The target is a transposase IS200-like domain-containing protein from Planctomycetota.

Target sequence: MNTRRVFDDRLYAHFVTFSVANRRRLLVHDHPQRILLGVLADRLEKCQSKCVGFVVMPDHVHAVLWFPQPGQLSAFMHEWKRQSSLRIRKWYRENTAEYGQTFEDNGRLWLPKFYSFEIHSRDKLEEKLDYMHLNPVRSGFVNRATEWRWSSARWYEGGRSVGVPIEWVECS

Starting minibinder sequence: MATIRERIAGMPVNEQMRVLDDESDRRGGSSPLAMRVMDLLIEADENDDDPELIAEAARLLDELDALR

Here is the predicted structure of the unmutated complex.
Amino acid sequence: MNTRRVFDDRLYAHFVTFSVANRRRLLVHDHPQRILLGVLADRLEKCQSKCVGFVVMPDHVHAVLWFPQPGQLSAFMHEWKRQSSLRIRKWYRENTAEYGQTFEDNGRLWLPKFYSFEIHSRDKLEEKLDYMHLNPVRSGFVNRATEWRWSSARWYEGGRSVGVPIEWVECS
Amino acid sequence: MATIRERIAGMPVNEQMRVLDDESDRRGGSSPLAMRVMDLLIEADENDDDPELIAEAARLLDELDALR
């Protein structure tokens, strides 16, 4: 980590990915998606962190996150996943016949791990955002990135609210 | 010398992703392909190295390595 910073100790944005357990498509109802993004927005405020972009796919999530101090990522991801799991599982329990099939063994919503790497330049940040925003198009859900309600594409194209404050961060 | 696939063999997925990100810089315009490989490696890791996912990742790694 430190040996890859040549000239300063800048705090870089993190590209993160985490997935629903057993590849279940549990992020397909509006309310679970709103819970997920609502928890994200709350954590961003409490941790003075920034979300550069995101996409919510039916069975996994990508986001680009920035933190004001080193070492905050793991605790942030733990709380985002923990709180969203509690509330999404509760919603399923109270509102769908699917709950018994989906969480029969007191199963987790999320696989316990997440994947990440740091983004070290503006060009790389733009590339990752483009890739994320086009994921629903590559998956065949929509014909254009801005047709997918559950991503930051609409913010970047027209400044439309997407349920999470979106903030650009400068990279070297 | 060594192919990208050979170089990342045995690494944790997060390290594999970092290497792929670096390699896409060297191959101009290959970032979408590198990101597709990262997604496959993640999915394979989440599914006990499903052989079909590993085979597809290997095919795309070889495609990425062949660019230039």

Every structure and every effect on binding described here is a computed prediction, not a measurement.

Is this binder improved by S31->R? It appears not; predicted binding worsens. S31, in the binder's third helix, rests against target E127 and hydrogen-bonds to it. Arginine trades that hydrogen bond for a salt bridge, which looks attractive on paper. Its bulk, or its positive charge near target K124 and K128, may cost more than the bridge returns. The starting design remains the reference, the best design so far, on which each variant is built.

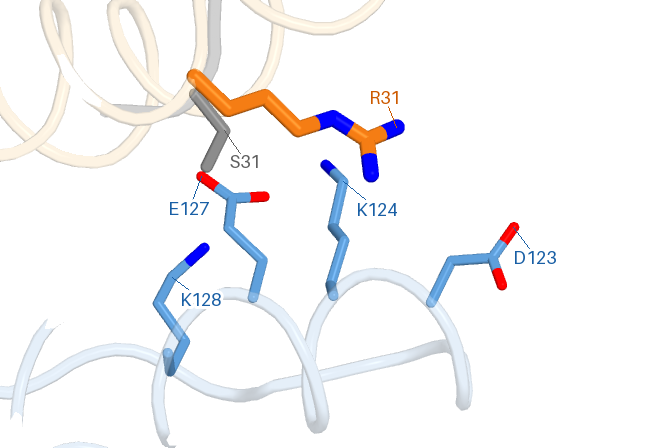
S31->R beside target D123, K124, E127 and K128, with the old side chain in gray, the new one in orange and target residues in blue. Each close-up shows one of several predicted models, with close polar atoms joined by dashes; only those that persist from model to model count as bonds in the text.

Would M17->N together with I42->A be a step backward for this binder? Yes, modelled binding worsens sharply. M17 in helix 2 lies against target Y115 and F117, and asparagine keeps only F117. I42 in helix 3 touches target T17 and Y115, and alanine keeps only Y115. Both mutations take nonpolar surface away from an aromatic patch, a likely cause of the loss, though their shares cannot be separated.

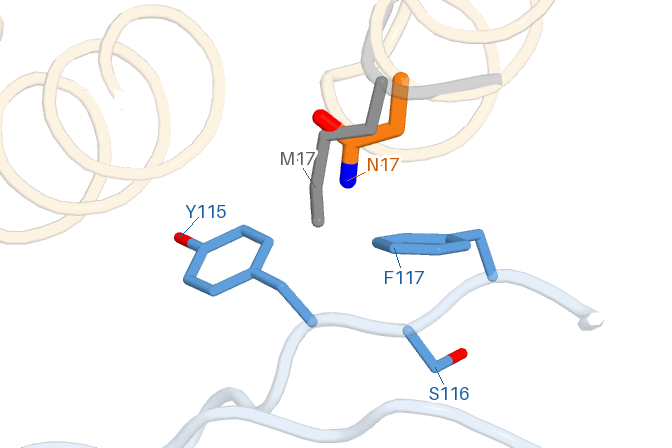
M17->N with target Y115, S116 and F117.

What does E43->W do to affinity for the target? It lowers it, according to the prediction. E43 in helix 3 leans on target R23, and so does tryptophan. The large ring finds no additional partner, and it removes a negative charge that presumably complements the arginine.

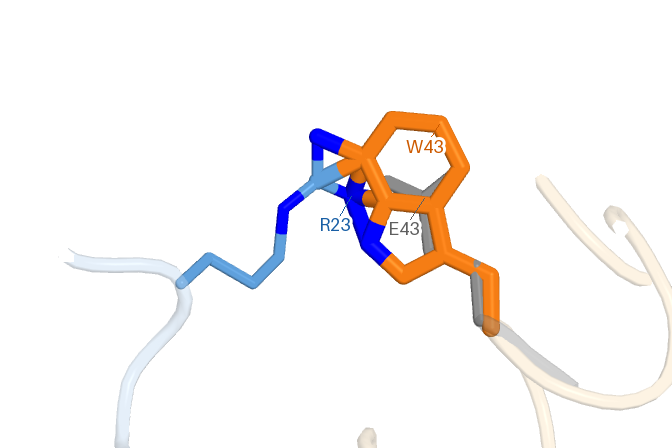
E43->W next to target R23.

Does the E43->T variant bind the target less or more avidly than the reference? Less avidly, the model suggests. The short threonine hardly reaches target R23. With both a larger and a smaller neutral residue faring worse, glutamate's combination of reach and charge seems useful here, and E43 stays.

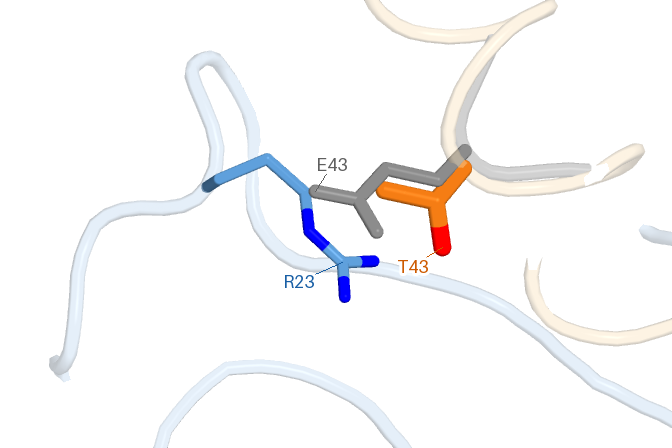
E43->T next to target R23.

Does the N14->K variant gain or lose affinity for the target? It is predicted to lose a great deal. N14 in helix 2 hydrogen-bonds to the backbone of target S116, which lies in a strand. The variant cannot be placed on the target with confidence, so lysine's contacts are unknown. A short amide can both donate and accept hydrogen bonds along a strand, a role that a long, charged side chain probably fills poorly.

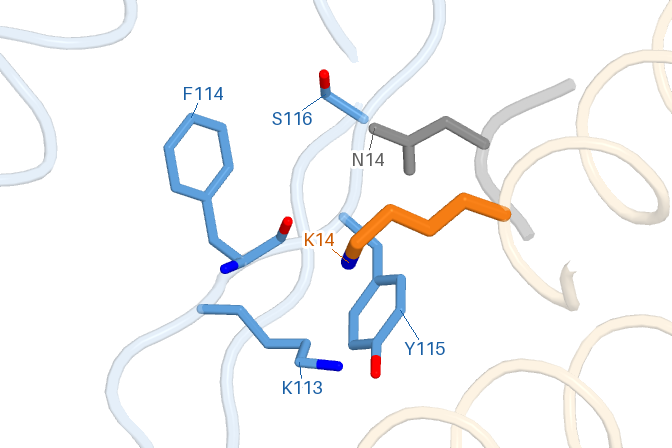
N14->K, with the variant laid onto the reference pose, near target K113, F114, Y115 and S116.

Is this binder improved by P32->G? It appears not; predicted binding is about the same. P32, early in helix 3, only grazes target Y131, as does glycine. Neither seems to contribute much to the interface in this design, and the reference keeps its proline.

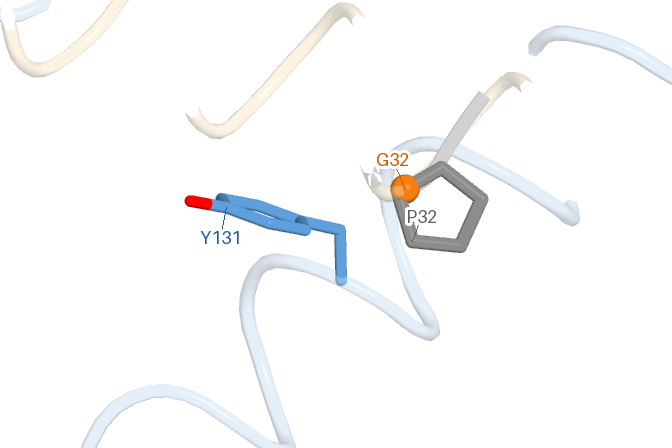
P32->G near target Y131.

Would N14->I with D21->L set this binder back? Yes, computed binding is far worse, and the binder adopts a different pose. In the reference, D21 in helix 2 touches target F117 and forms salt bridges with target K124 and K128. Leucine merely brushes F117, while isoleucine at 14 loses the bond to the target's S116 backbone and finds no lasting partner. These sites seem to prefer polar groups, although either mutation could account for the loss.

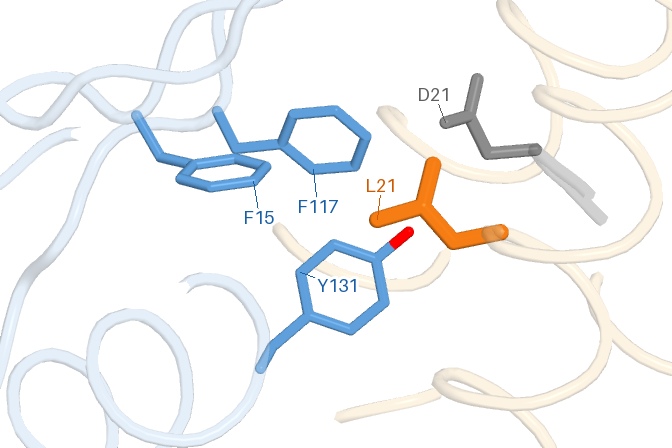
D21->L, with the old binder laid onto the new pose, near target F15, F117 and Y131.

What does S31->A do to affinity for the target? It raises predicted affinity, and this variant becomes the reference. Alanine gives up the hydrogen bond to target E127 but still sits against that residue, and binder M17 picks up contact with target S116. Alanine favors helices, and an exposed hydrogen bond is often worth little because water competes for it. Taken with the arginine result, this suggests that a compact fit matters more here than polar pairing.

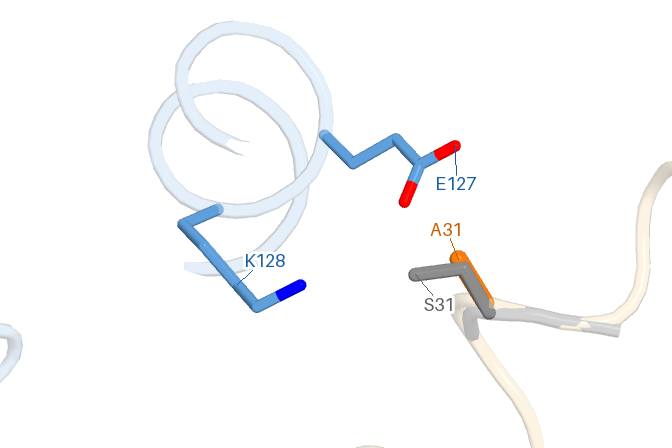
S31->A beside target E127 and K128.

Does the D22->R variant bind less or more avidly than the reference? More avidly, by prediction, and the mutation is carried forward. Position 22 in helix 2 has no stable contact with the target as either residue, so direct contacts do not explain the gain. One possibility is that arginine eases repulsion in an acidic stretch of the binder that includes D21 and D25.

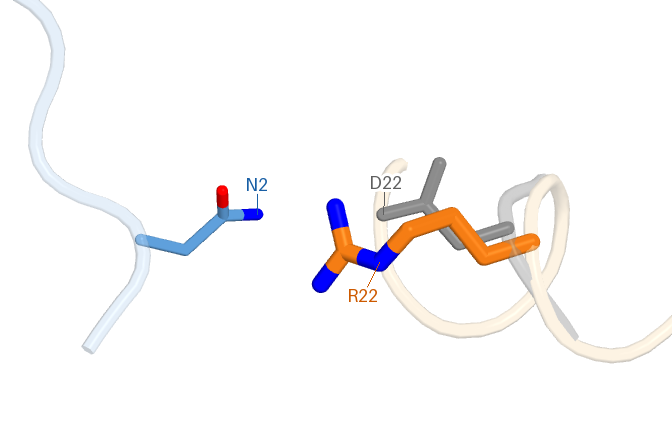
D22->R with target N2.

Does the E46->L variant gain or lose affinity? It loses heavily in the model. E46 in helix 3 hydrogen-bonds to target S19, forms a salt bridge with target R23, and lies against target L111 and Y115. Leucine preserves only the last two contacts. Binder N47 and D50 engage R23 instead, but apparently do not make up for what glutamate supplies around S19 and R23.

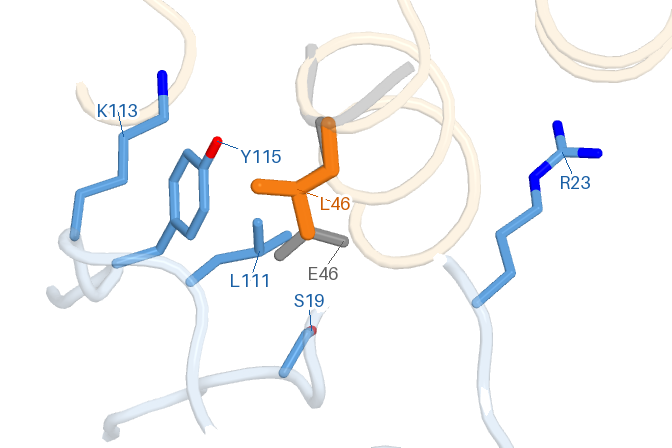
E46->L among target S19, R23, L111, K113 and Y115.

Is this binder improved by D21->N together with G29->A? It appears so; predicted binding strengthens, and both mutations join the reference. Asparagine stays against target F117 and exchanges the salt bridges to target K124 and K128 for hydrogen bonds to K128 and the backbone of target E118. It also removes a negative charge close to target E127.

In the binder's loop, G29 has no settled contact, whereas A29 bonds through its backbone to target K124. Binder N14 gains a bond to the target's F114 backbone, and binder D25 moves its salt bridge from K124 to K128. Better backbone pairing and less repulsion are plausible reasons, but this variant alone cannot assign the credit.

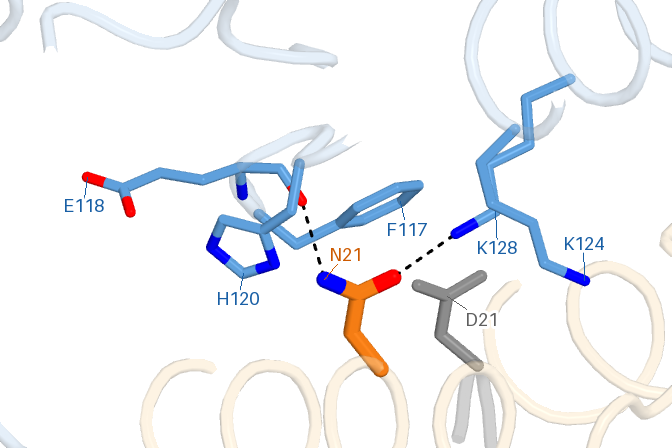
D21->N among target F117, E118, H120, K124 and K128.

Would N21->L with I42->M be a step backward? Yes, a large one for predicted binding, and no reliable pose emerges. Leucine's side chain cannot make the hydrogen bonds that N21 offers to target E118 and K128, and flexible methionine may fit target T17 and Y115 less well than isoleucine. Leucine at 21 again accompanies a large loss, but again it is not tested alone.

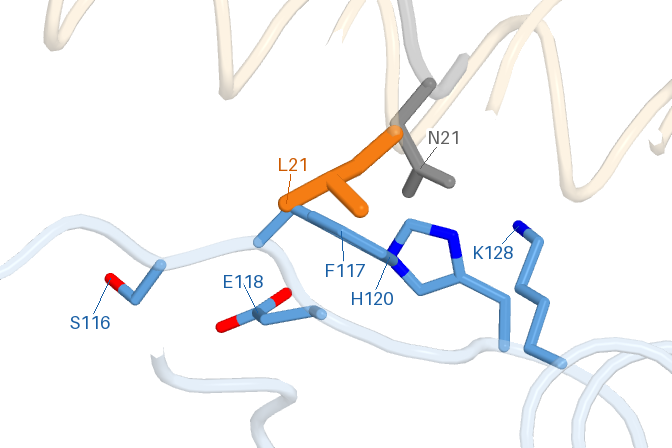
N21->L, with the variant laid onto the reference pose, near target S116, F117, E118, H120 and K128.

What does R22->H do to affinity for the target? It leaves predicted affinity about unchanged, so R22 stays. In the current reference, arginine just skims target H120, while histidine holds no steady contact. The earlier gain at this position may therefore owe more to removing aspartate than to adding arginine. The salt bridge from binder E46 to target R23 also disappears here, without evident cost.

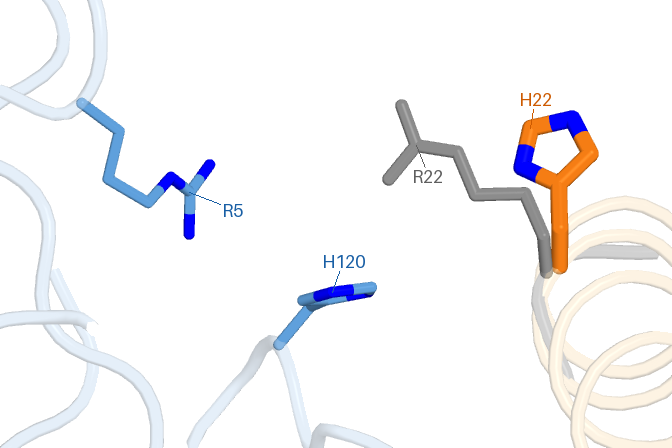
R22->H with target R5 and H120.

Does the variant with M35->I and D45->Q bind less or more avidly than the reference? Far less avidly, the prediction says, and its placement on the target is uncertain. Both positions lie in helix 3. M35 nestles among target F15, F117, K128 and Y131, where a shorter, branched isoleucine may fit badly. D45 forms a salt bridge with target K113 and hydrogen-bonds to target Y115, and neutral glutamine cannot keep the bridge. Either change, or both, could be responsible.

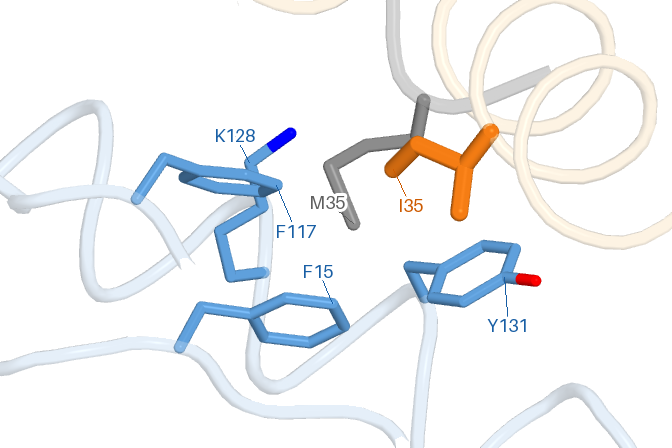
M35->I among target F15, F117, K128 and Y131.

Does the variant with I42->F and E46->I gain or lose affinity? Neither; computed affinity is about level, and the reference stands. Isoleucine at 46 touches target R23, L111 and Y115 but lacks glutamate's polar bonds. Phenylalanine at 42 keeps target T17 and Y115 and extends to target S19 and H60, while binder R18 gains contacts with target S116 and F117. Given the large loss with E46->L, the added packing may be compensating, although isoleucine could also simply suit position 46 better than leucine.

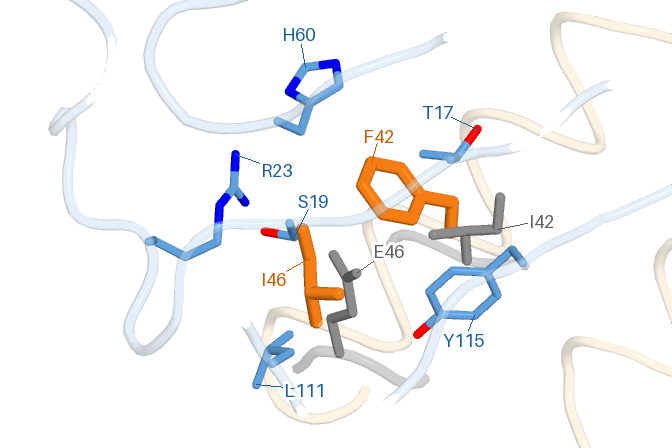
E46->I and I42->F with target T17, S19, R23, H60, L111 and Y115.

Is this binder improved by N21->D? It appears not; predicted binding worsens greatly, and the pose shifts. Aspartate recovers the salt bridges to target K124 and K128, but loses the bond to the target's E118 backbone and again brings negative charge near target E127. Binder N14 also loses its contacts with target F114 and Y115. Because binder A29 is retained, this reversal isolates position 21: in this setting, the model prefers the neutral amide despite aspartate's salt bridges.

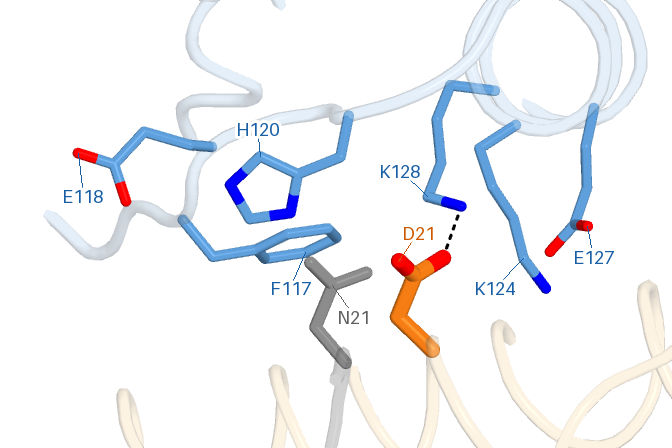
N21->D among target F117, E118, H120, K124, E127 and K128.

The best design overall carries D21->N, D22->R, G29->A and S31->A. It is predicted to bind far better than the starting design, and its modelled interface is confident.

Final sequence: MATIRERIAGMPVNEQMRVLNRESDRRGASAPLAMRVMDLLIEADENDDDPELIAEAARLLDELDALR

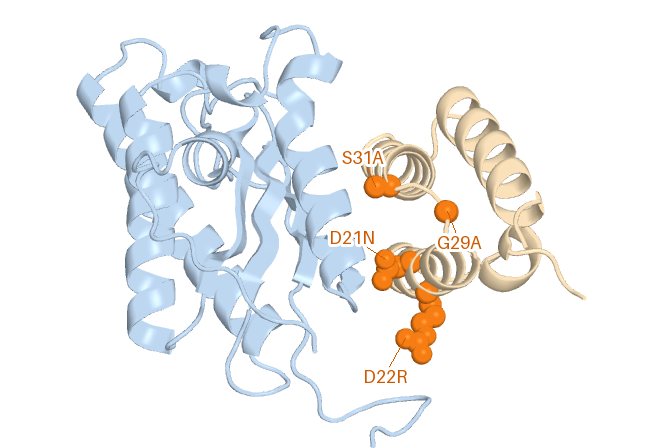
The whole final complex, with the target in pale blue, the binder in pale orange and the side chains that differ from the start as orange spheres.

Against this target, the predictions favor a nonpolar center with well-placed polar groups around it. Binder V13, M17, M35, M38 and I42 cover the target's aromatic surface of F15, Y115, F117 and Y131, though the evidence for keeping M17, M35 and I42 comes only from paired mutations, and V13 and M38 are untested. Asparagines at binder positions 14 and 21 bond to the target backbone at F114, S116 and E118. Acidic E43, D45 and E46 on the binder meet target R23 and K113, and a nonpolar residue at 46 holds level only in the pairing of I46 with F42.

At the margins, the predictions favor a small alanine at binder position 31 and arginine or histidine at 22, with A29 retained but of unproven value alone. They argue against lysine at 14, arginine at 31, tryptophan or threonine at 43, leucine at 46, making 14 and 21 nonpolar together, and shrinking 17 and 42 together. They also caution against choosing a residue for its salt bridges alone: at both 21 and 31, a neutral side chain is predicted to outperform the charged one that forms them.